The nanobody covers a mostly helical surface of bacterial adenosylcobinamide kinase, where glutamates and a glutamine lie among aliphatic and aromatic side chains.

Target sequence: MELYIGGYAQGKQEYVRSKKSGQDVEIVPDLHLWFRQLLVEEAEIKATEIKAAAAKAAEVKAEQVVLTYCEEHPDCVLICDEIGNGIVPMDQTERAYRERLGRLLIELAKRADRVERIICGIGQRLK

Starting nanobody: EVQLVESGGGLVQPGGSLRLSCAASGFTFSIYKMYWVRQAPGKGLEWVSEISVRGIITKYADSVEGRFTISRDNAKNTLYLQMNSLRPEDTAVYYCAKQAEPFSSDPGDFDSRGQGTLVTVSS

All structures and binding effects described here are computed predictions, not laboratory measurements. Residues are numbered sequentially along each chain, not by an antibody scheme. Every replacement is in the nanobody, and each candidate is built from and compared with the parent sequence, the best design so far.

Q: Lysine 33 to glycine and glycine 55 to tyrosine alter residues that only graze target Gln37 and Glu41, respectively. Is the prediction better, worse or a tie?

A: Far worse, with no reliable bound arrangement. Either position may matter for loop shape or fit, but the pair cannot show which.

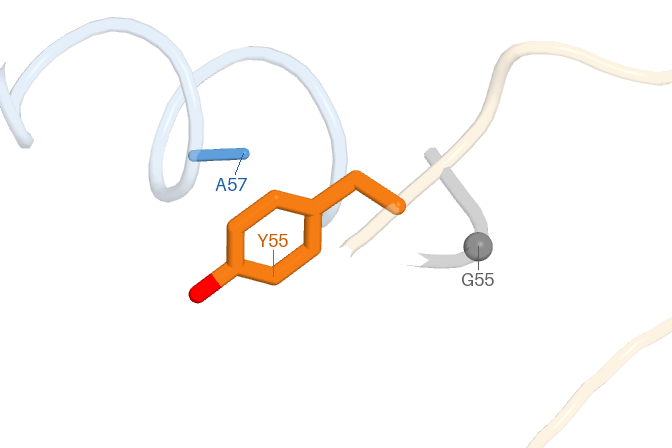
Glycine 55 to tyrosine, with the old residue in gray, the new in orange and target Ala57 in blue. Throughout, dashed lines are the polar contacts of just the one model drawn; the discussion ignores those that don't recur across predictions.

Q: Binder Thr28, in CDR1, hydrogen-bonds to target Glu26 and the backbone of target Ile27. How would you describe the predicted impact of threonine 28 to tryptophan?

A: Positive, most likely. The ring rests against target Val28, Pro29 and Trp34, and covering this nonpolar patch probably outweighs the lost hydrogen bonds. This candidate becomes the parent sequence.

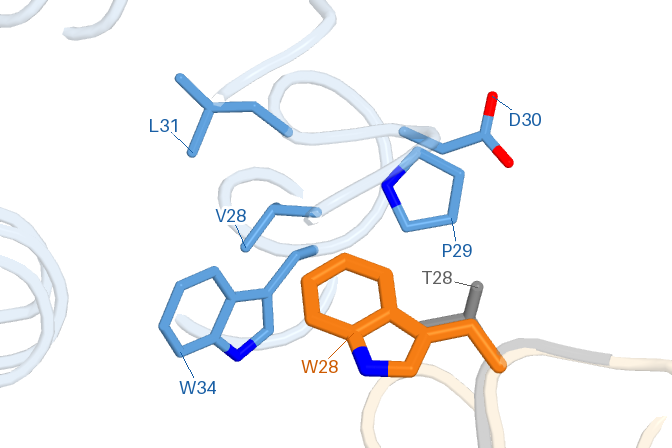
Threonine 28 to tryptophan near target Val28, Pro29 and Trp34, with the old binder overlaid on the new pose.

Q: Binder Ser52, in CDR2, touches and hydrogen-bonds to target Glu41. Would binding suffer with serine 52 to aspartate?

A: Yes, it is predicted to suffer badly, and no convincing complex emerges. Aspartate probably brings its negative charge too close to that of the glutamate.

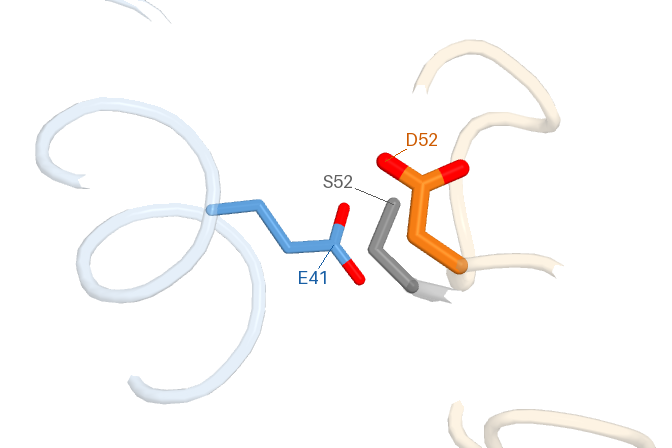
Serine 52 to aspartate beside target Glu41.

Q: Binder Arg54 lies against target Leu38, Glu41 and Val65, making a salt bridge and a backbone hydrogen bond with the glutamate. Would you tag arginine 54 to serine as better, worse or a tie?

A: Far worse in the prediction, which finds no dependable placement. Serine gives up both charge and reach, and either loss could be responsible.

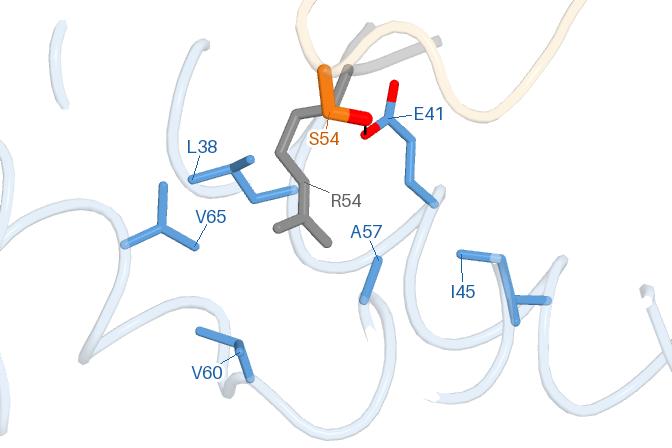
Arginine 54 to serine near target Leu38, Glu41 and Val65.

Q: Arginine 54 to tyrosine puts a ring in place of that same contact with target Leu38, Glu41 and Val65. What impact is expected?

A: Strongly negative, most likely, with the nanobody's position left uncertain. Bulk alone seems insufficient, and a rigid ring may not fit where a flexible chain does.

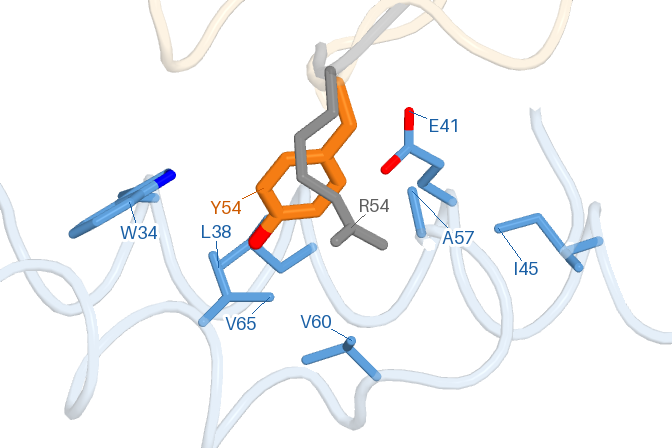
Arginine 54 to tyrosine, overlaid on the earlier pose, near target Leu38, Glu41 and Val65.

Q: Binder Ile56 contacts target Glu41, Ile45, Ala57 and Ala58, while binder Phe103 contacts target Leu33 and Gln37. Would isoleucine 56 to alanine with phenylalanine 103 to isoleucine hurt binding?

A: Yes, predicted binding falls sharply. Binder Ala56 gains a backbone hydrogen bond to target Glu41 but misses both target alanines, and binder Ile103 only brushes target Gln37. Lost nonpolar contact is the likely cause, though each replacement's share is unknown.

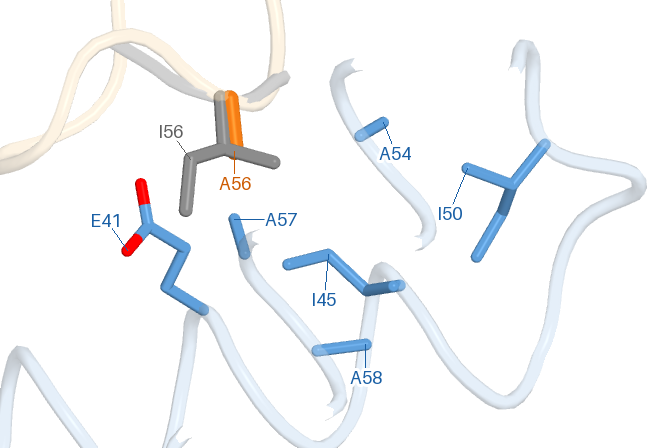
Isoleucine 56 to alanine near target Glu41, Ile45, Ala57 and Ala58.

Q: Binder Trp28 covers target Val28, Pro29 and Trp34, and binder Ile56 reaches target Glu41, Ile45, Ala57 and Ala58. Is tryptophan 28 to asparagine with isoleucine 56 to tryptophan better, worse or a tie?

A: Far worse, as modelled. Binder Asn28 meets only target Tyr69, binder Trp56 misses the alanines, and the nanobody shifts, losing its salt bridge to target Glu44. An uncovered patch and crowding at position 56 could both contribute.

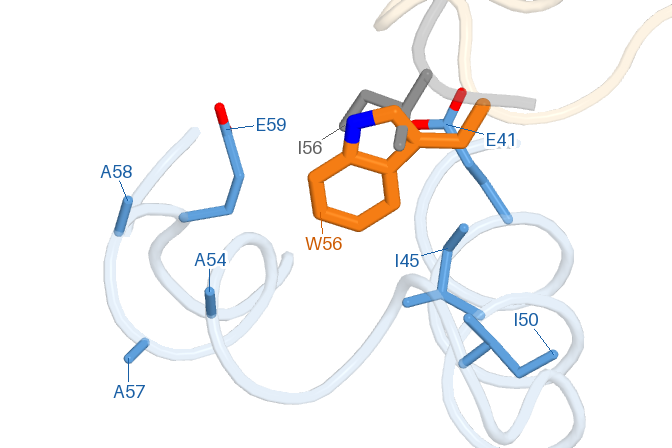
Isoleucine 56 to tryptophan near target Glu41, Ile45, Ala57 and Ala58.

Q: Binder Lys59 forms the salt bridge with target Glu44. How would you describe the computed effect of lysine 59 to histidine?

A: Negative, most likely. Histidine hydrogen-bonds to the same glutamate, but being shorter and mostly uncharged, it probably attracts it less.

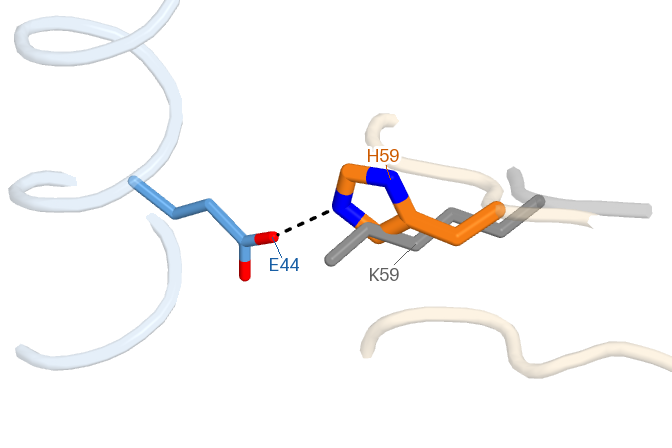
Lysine 59 to histidine beside target Glu44.

Q: Binder Gln99, in CDR3, hydrogen-bonds to target Gln37. Would glutamine 99 to tyrosine weaken binding?

A: Yes, binding is expected to suffer. Tyrosine finds no consistent partner, and the contacts gained by binder Pro102 and Phe103 apparently do not make up for the lost bond.

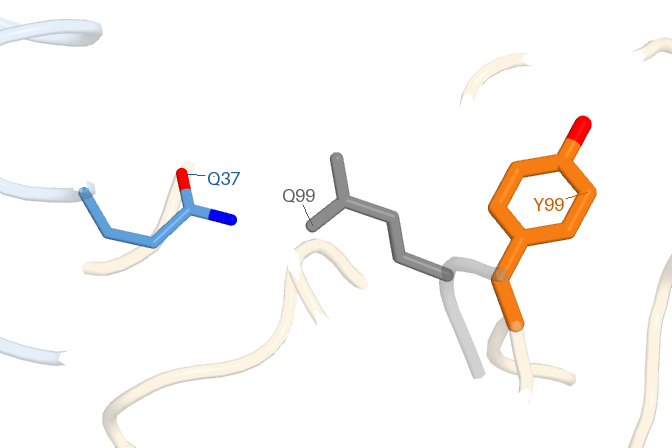
Glutamine 99 to tyrosine beside target Gln37.

Q: Serine 52 to tyrosine replaces a small hydrogen-bonding partner of target Glu41. Is this candidate better, worse or a tie?

A: Better, by prediction, and it becomes the parent sequence. The ring spans target Val40, Glu41 and Glu44, and this broader contact probably helps. Binder Arg54 also loses its salt bridge and gains hydrogen bonds to the backbone of target Ala57 and Val60.

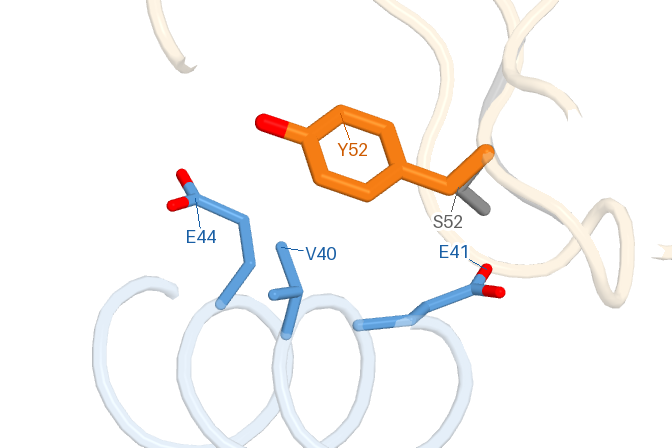
Serine 52 to tyrosine near target Val40, Glu41 and Glu44.

Q: Tyrosine 52 to glycine removes the ring lying across target Val40, Glu41 and Glu44. What is the predicted impact?

A: Strongly negative, most likely. Glycine hardly reaches target Glu41, and binder Ile31, Arg54 and Ile56 also lose contacts. A side chain here probably both covers the helix and steadies the interface.

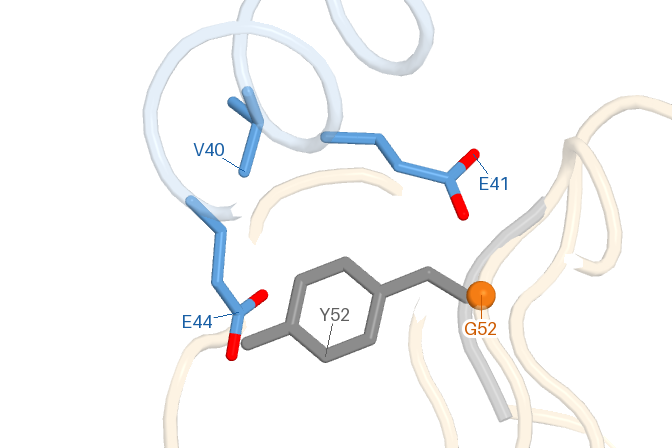
Tyrosine 52 to glycine near target Val40, Glu41 and Glu44.

Q: Binder Gly55 makes only glancing contact with target Glu41. Would binding suffer with glycine 55 to arginine?

A: Yes, modelled binding suffers greatly. Despite the nearby glutamate, arginine makes no lasting target contact, while binder Ile31, Tyr52 and Val53 lose interactions. The loop may need a backbone shape that glycine adopts most easily.

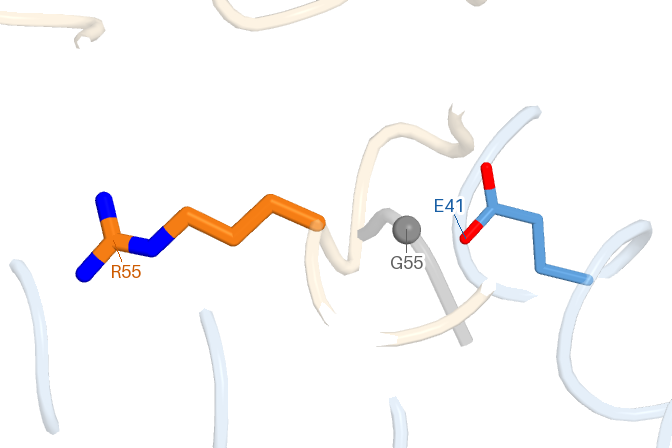
Glycine 55 to arginine near target Glu41.

Q: Binder Tyr52 covers target Val40, Glu41 and Glu44. Binder Arg54 contacts target Leu38, Glu41 and Val65 and bonds to the target backbone at Ala57 and Val60. How would you tag tyrosine 52 to leucine with arginine 54 to leucine?

A: A predicted tie, so the parent sequence stays. Binder Leu52 touches both glutamates. Binder Leu54 loses the bonds to the target backbone but keeps arginine's packing and its own backbone bond to target Glu41, suggesting that fit matters more than charge here.

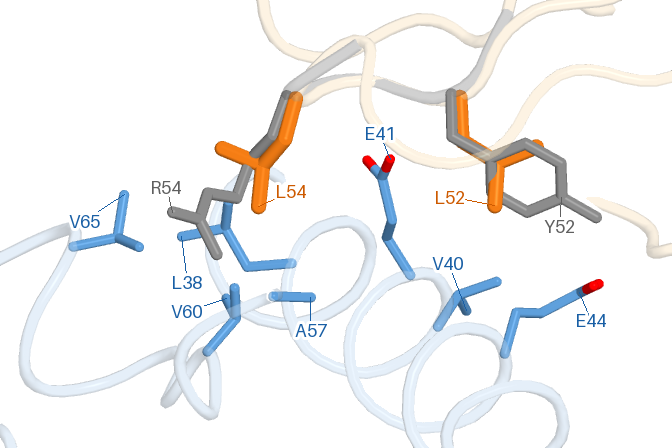
Tyrosine 52 to leucine and arginine 54 to leucine near target Leu38, Glu41, Glu44 and Val65.

Q: What effect is expected from tyrosine 52 to leucine alone, replacing the ring on target Val40, Glu41 and Glu44?

A: Negligible, most likely, and the parent sequence keeps tyrosine. Leucine loses target Val40 but still lies against both glutamates, so an aromatic ring seems optional.

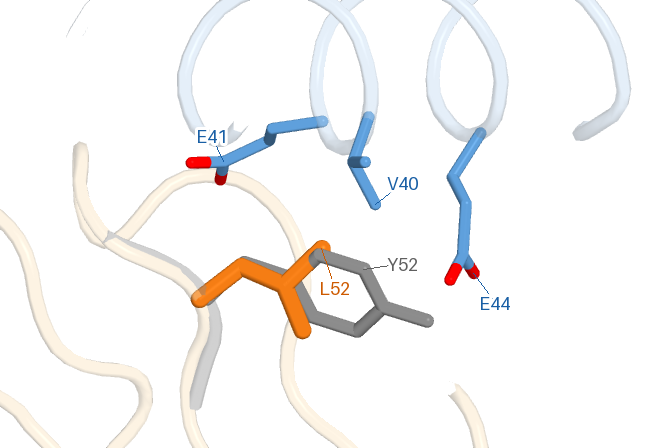
Tyrosine 52 to leucine near target Val40, Glu41 and Glu44.

Q: Binder Ile56 nestles against target Ile45, Ala57 and Ala58, and its backbone bonds to target Glu41. Would isoleucine 56 to asparagine harm binding?

A: Yes, severely, according to a prediction that yields no trustworthy complex. Asparagine is similar in size, so its polarity is probably what clashes with this nonpolar site.

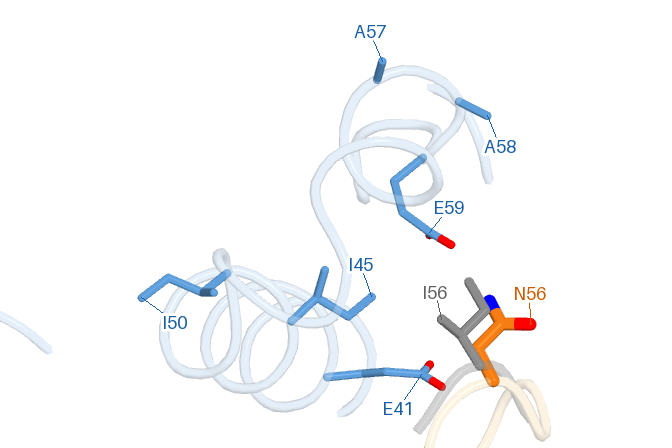
Isoleucine 56 to asparagine near target Glu41, Ile45, Ala57 and Ala58.

Q: Glycine 55 to histidine adds a ring where the binder just skims target Glu41. Is it better, worse or a tie?

A: Far worse, as computed, with no credible binding position. Tyrosine, arginine and histidine here all appear in much poorer candidates, which suggests a tight turn or too little room.

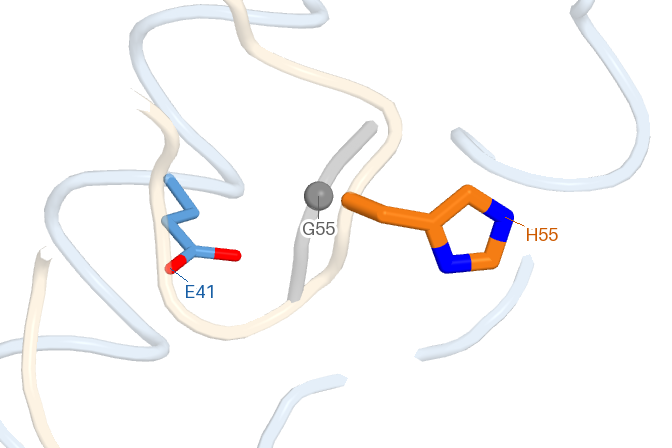
Glycine 55 to histidine near target Glu41.

Q: Binder Ser30 and Lys33 lightly touch target Trp34 and Gln37, respectively. How would you describe the predicted impact of serine 30 to arginine with lysine 33 to asparagine?

A: Positive, most likely, and both enter the parent sequence. Binder Arg30 lies against target Trp34 and Tyr69, binder Asn33 stays marginal, and binder Trp28 gains a hydrogen bond to target Glu26. Arginine often pairs well with aromatic rings, which may explain the gain, but neither replacement is tested alone.

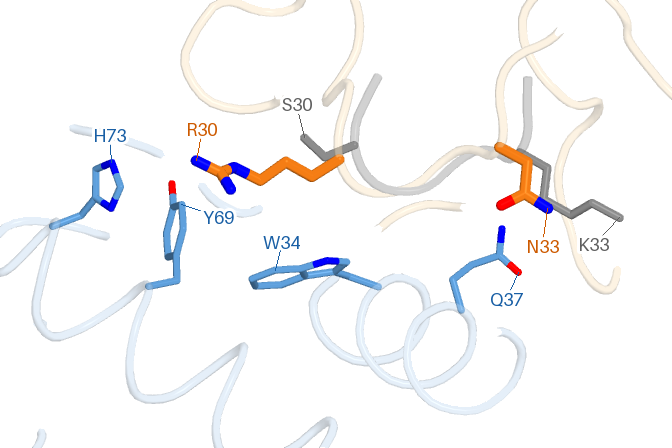
Serine 30 to arginine and lysine 33 to asparagine near target Trp34, Gln37 and Tyr69.

Q: Binder Trp28 bonds to target Glu26 and covers target Val28, Pro29, Trp34 and Tyr69. Binder Val53 contacts target Gln37 and Leu38, and its backbone bonds to target Glu41. Would binding suffer with tryptophan 28 to arginine and valine 53 to leucine?

A: Yes, a steep drop is predicted, without a reliable bound structure. Losing the ring, crowding the helix with leucine, or both could account for it.

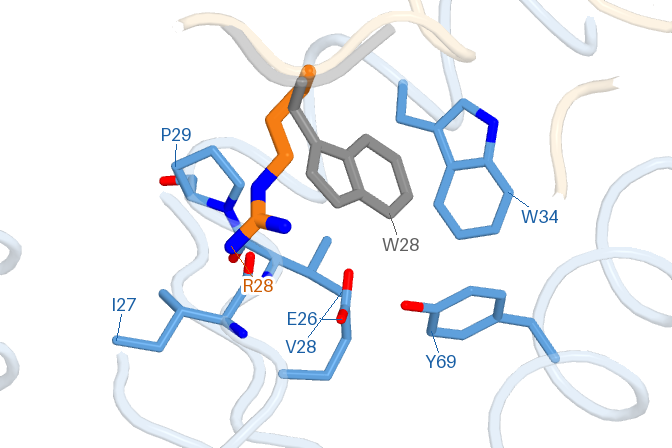
Tryptophan 28 to arginine, overlaid on the earlier pose, near target Glu26, Val28, Pro29, Trp34 and Tyr69.

The best design overall carries threonine 28 to tryptophan, serine 30 to arginine, lysine 33 to asparagine and serine 52 to tyrosine. It is predicted to bind far better than the starting nanobody, with a confidently modelled interface.

Final sequence: EVQLVESGGGLVQPGGSLRLSCAASGFWFRIYNMYWVRQAPGKGLEWVSEIYVRGIITKYADSVEGRFTISRDNAKNTLYLQMNSLRPEDTAVYYCAKQAEPFSSDPGDFDSRGQGTLVTVSS

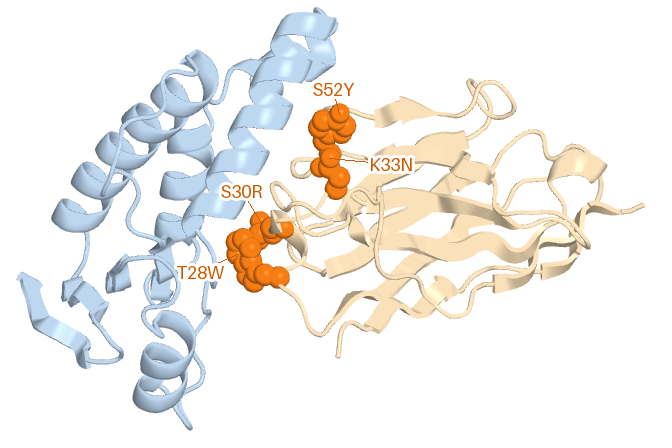
The final complex, with the target in pale blue, the binder in pale orange and the side chains that differ from the start as orange spheres.

Against this target, the predictions favor a CDR1 that covers the patch around target Val28, Pro29, Trp34 and Tyr69. Tryptophan at binder position 28 does this well, and binder Arg30 and Asn33 are supported as a pair.

In CDR2, they favor close packing around target Glu41: tyrosine or leucine at binder position 52, arginine at 54 (or leucine, tested only alongside leucine at 52), glycine at 55 and nonpolar isoleucine at 56. They also favor keeping binder Lys59 paired with target Glu44 and binder Gln99 with target Gln37. Binder Val53 and Phe103 seem worth retaining, though that evidence comes only from paired replacements.

The predictions disfavor aspartate or glycine at binder position 52, serine or tyrosine at 54, bulky side chains at 55 and polar asparagine at 56, and less severely histidine at 59 and tyrosine at 99.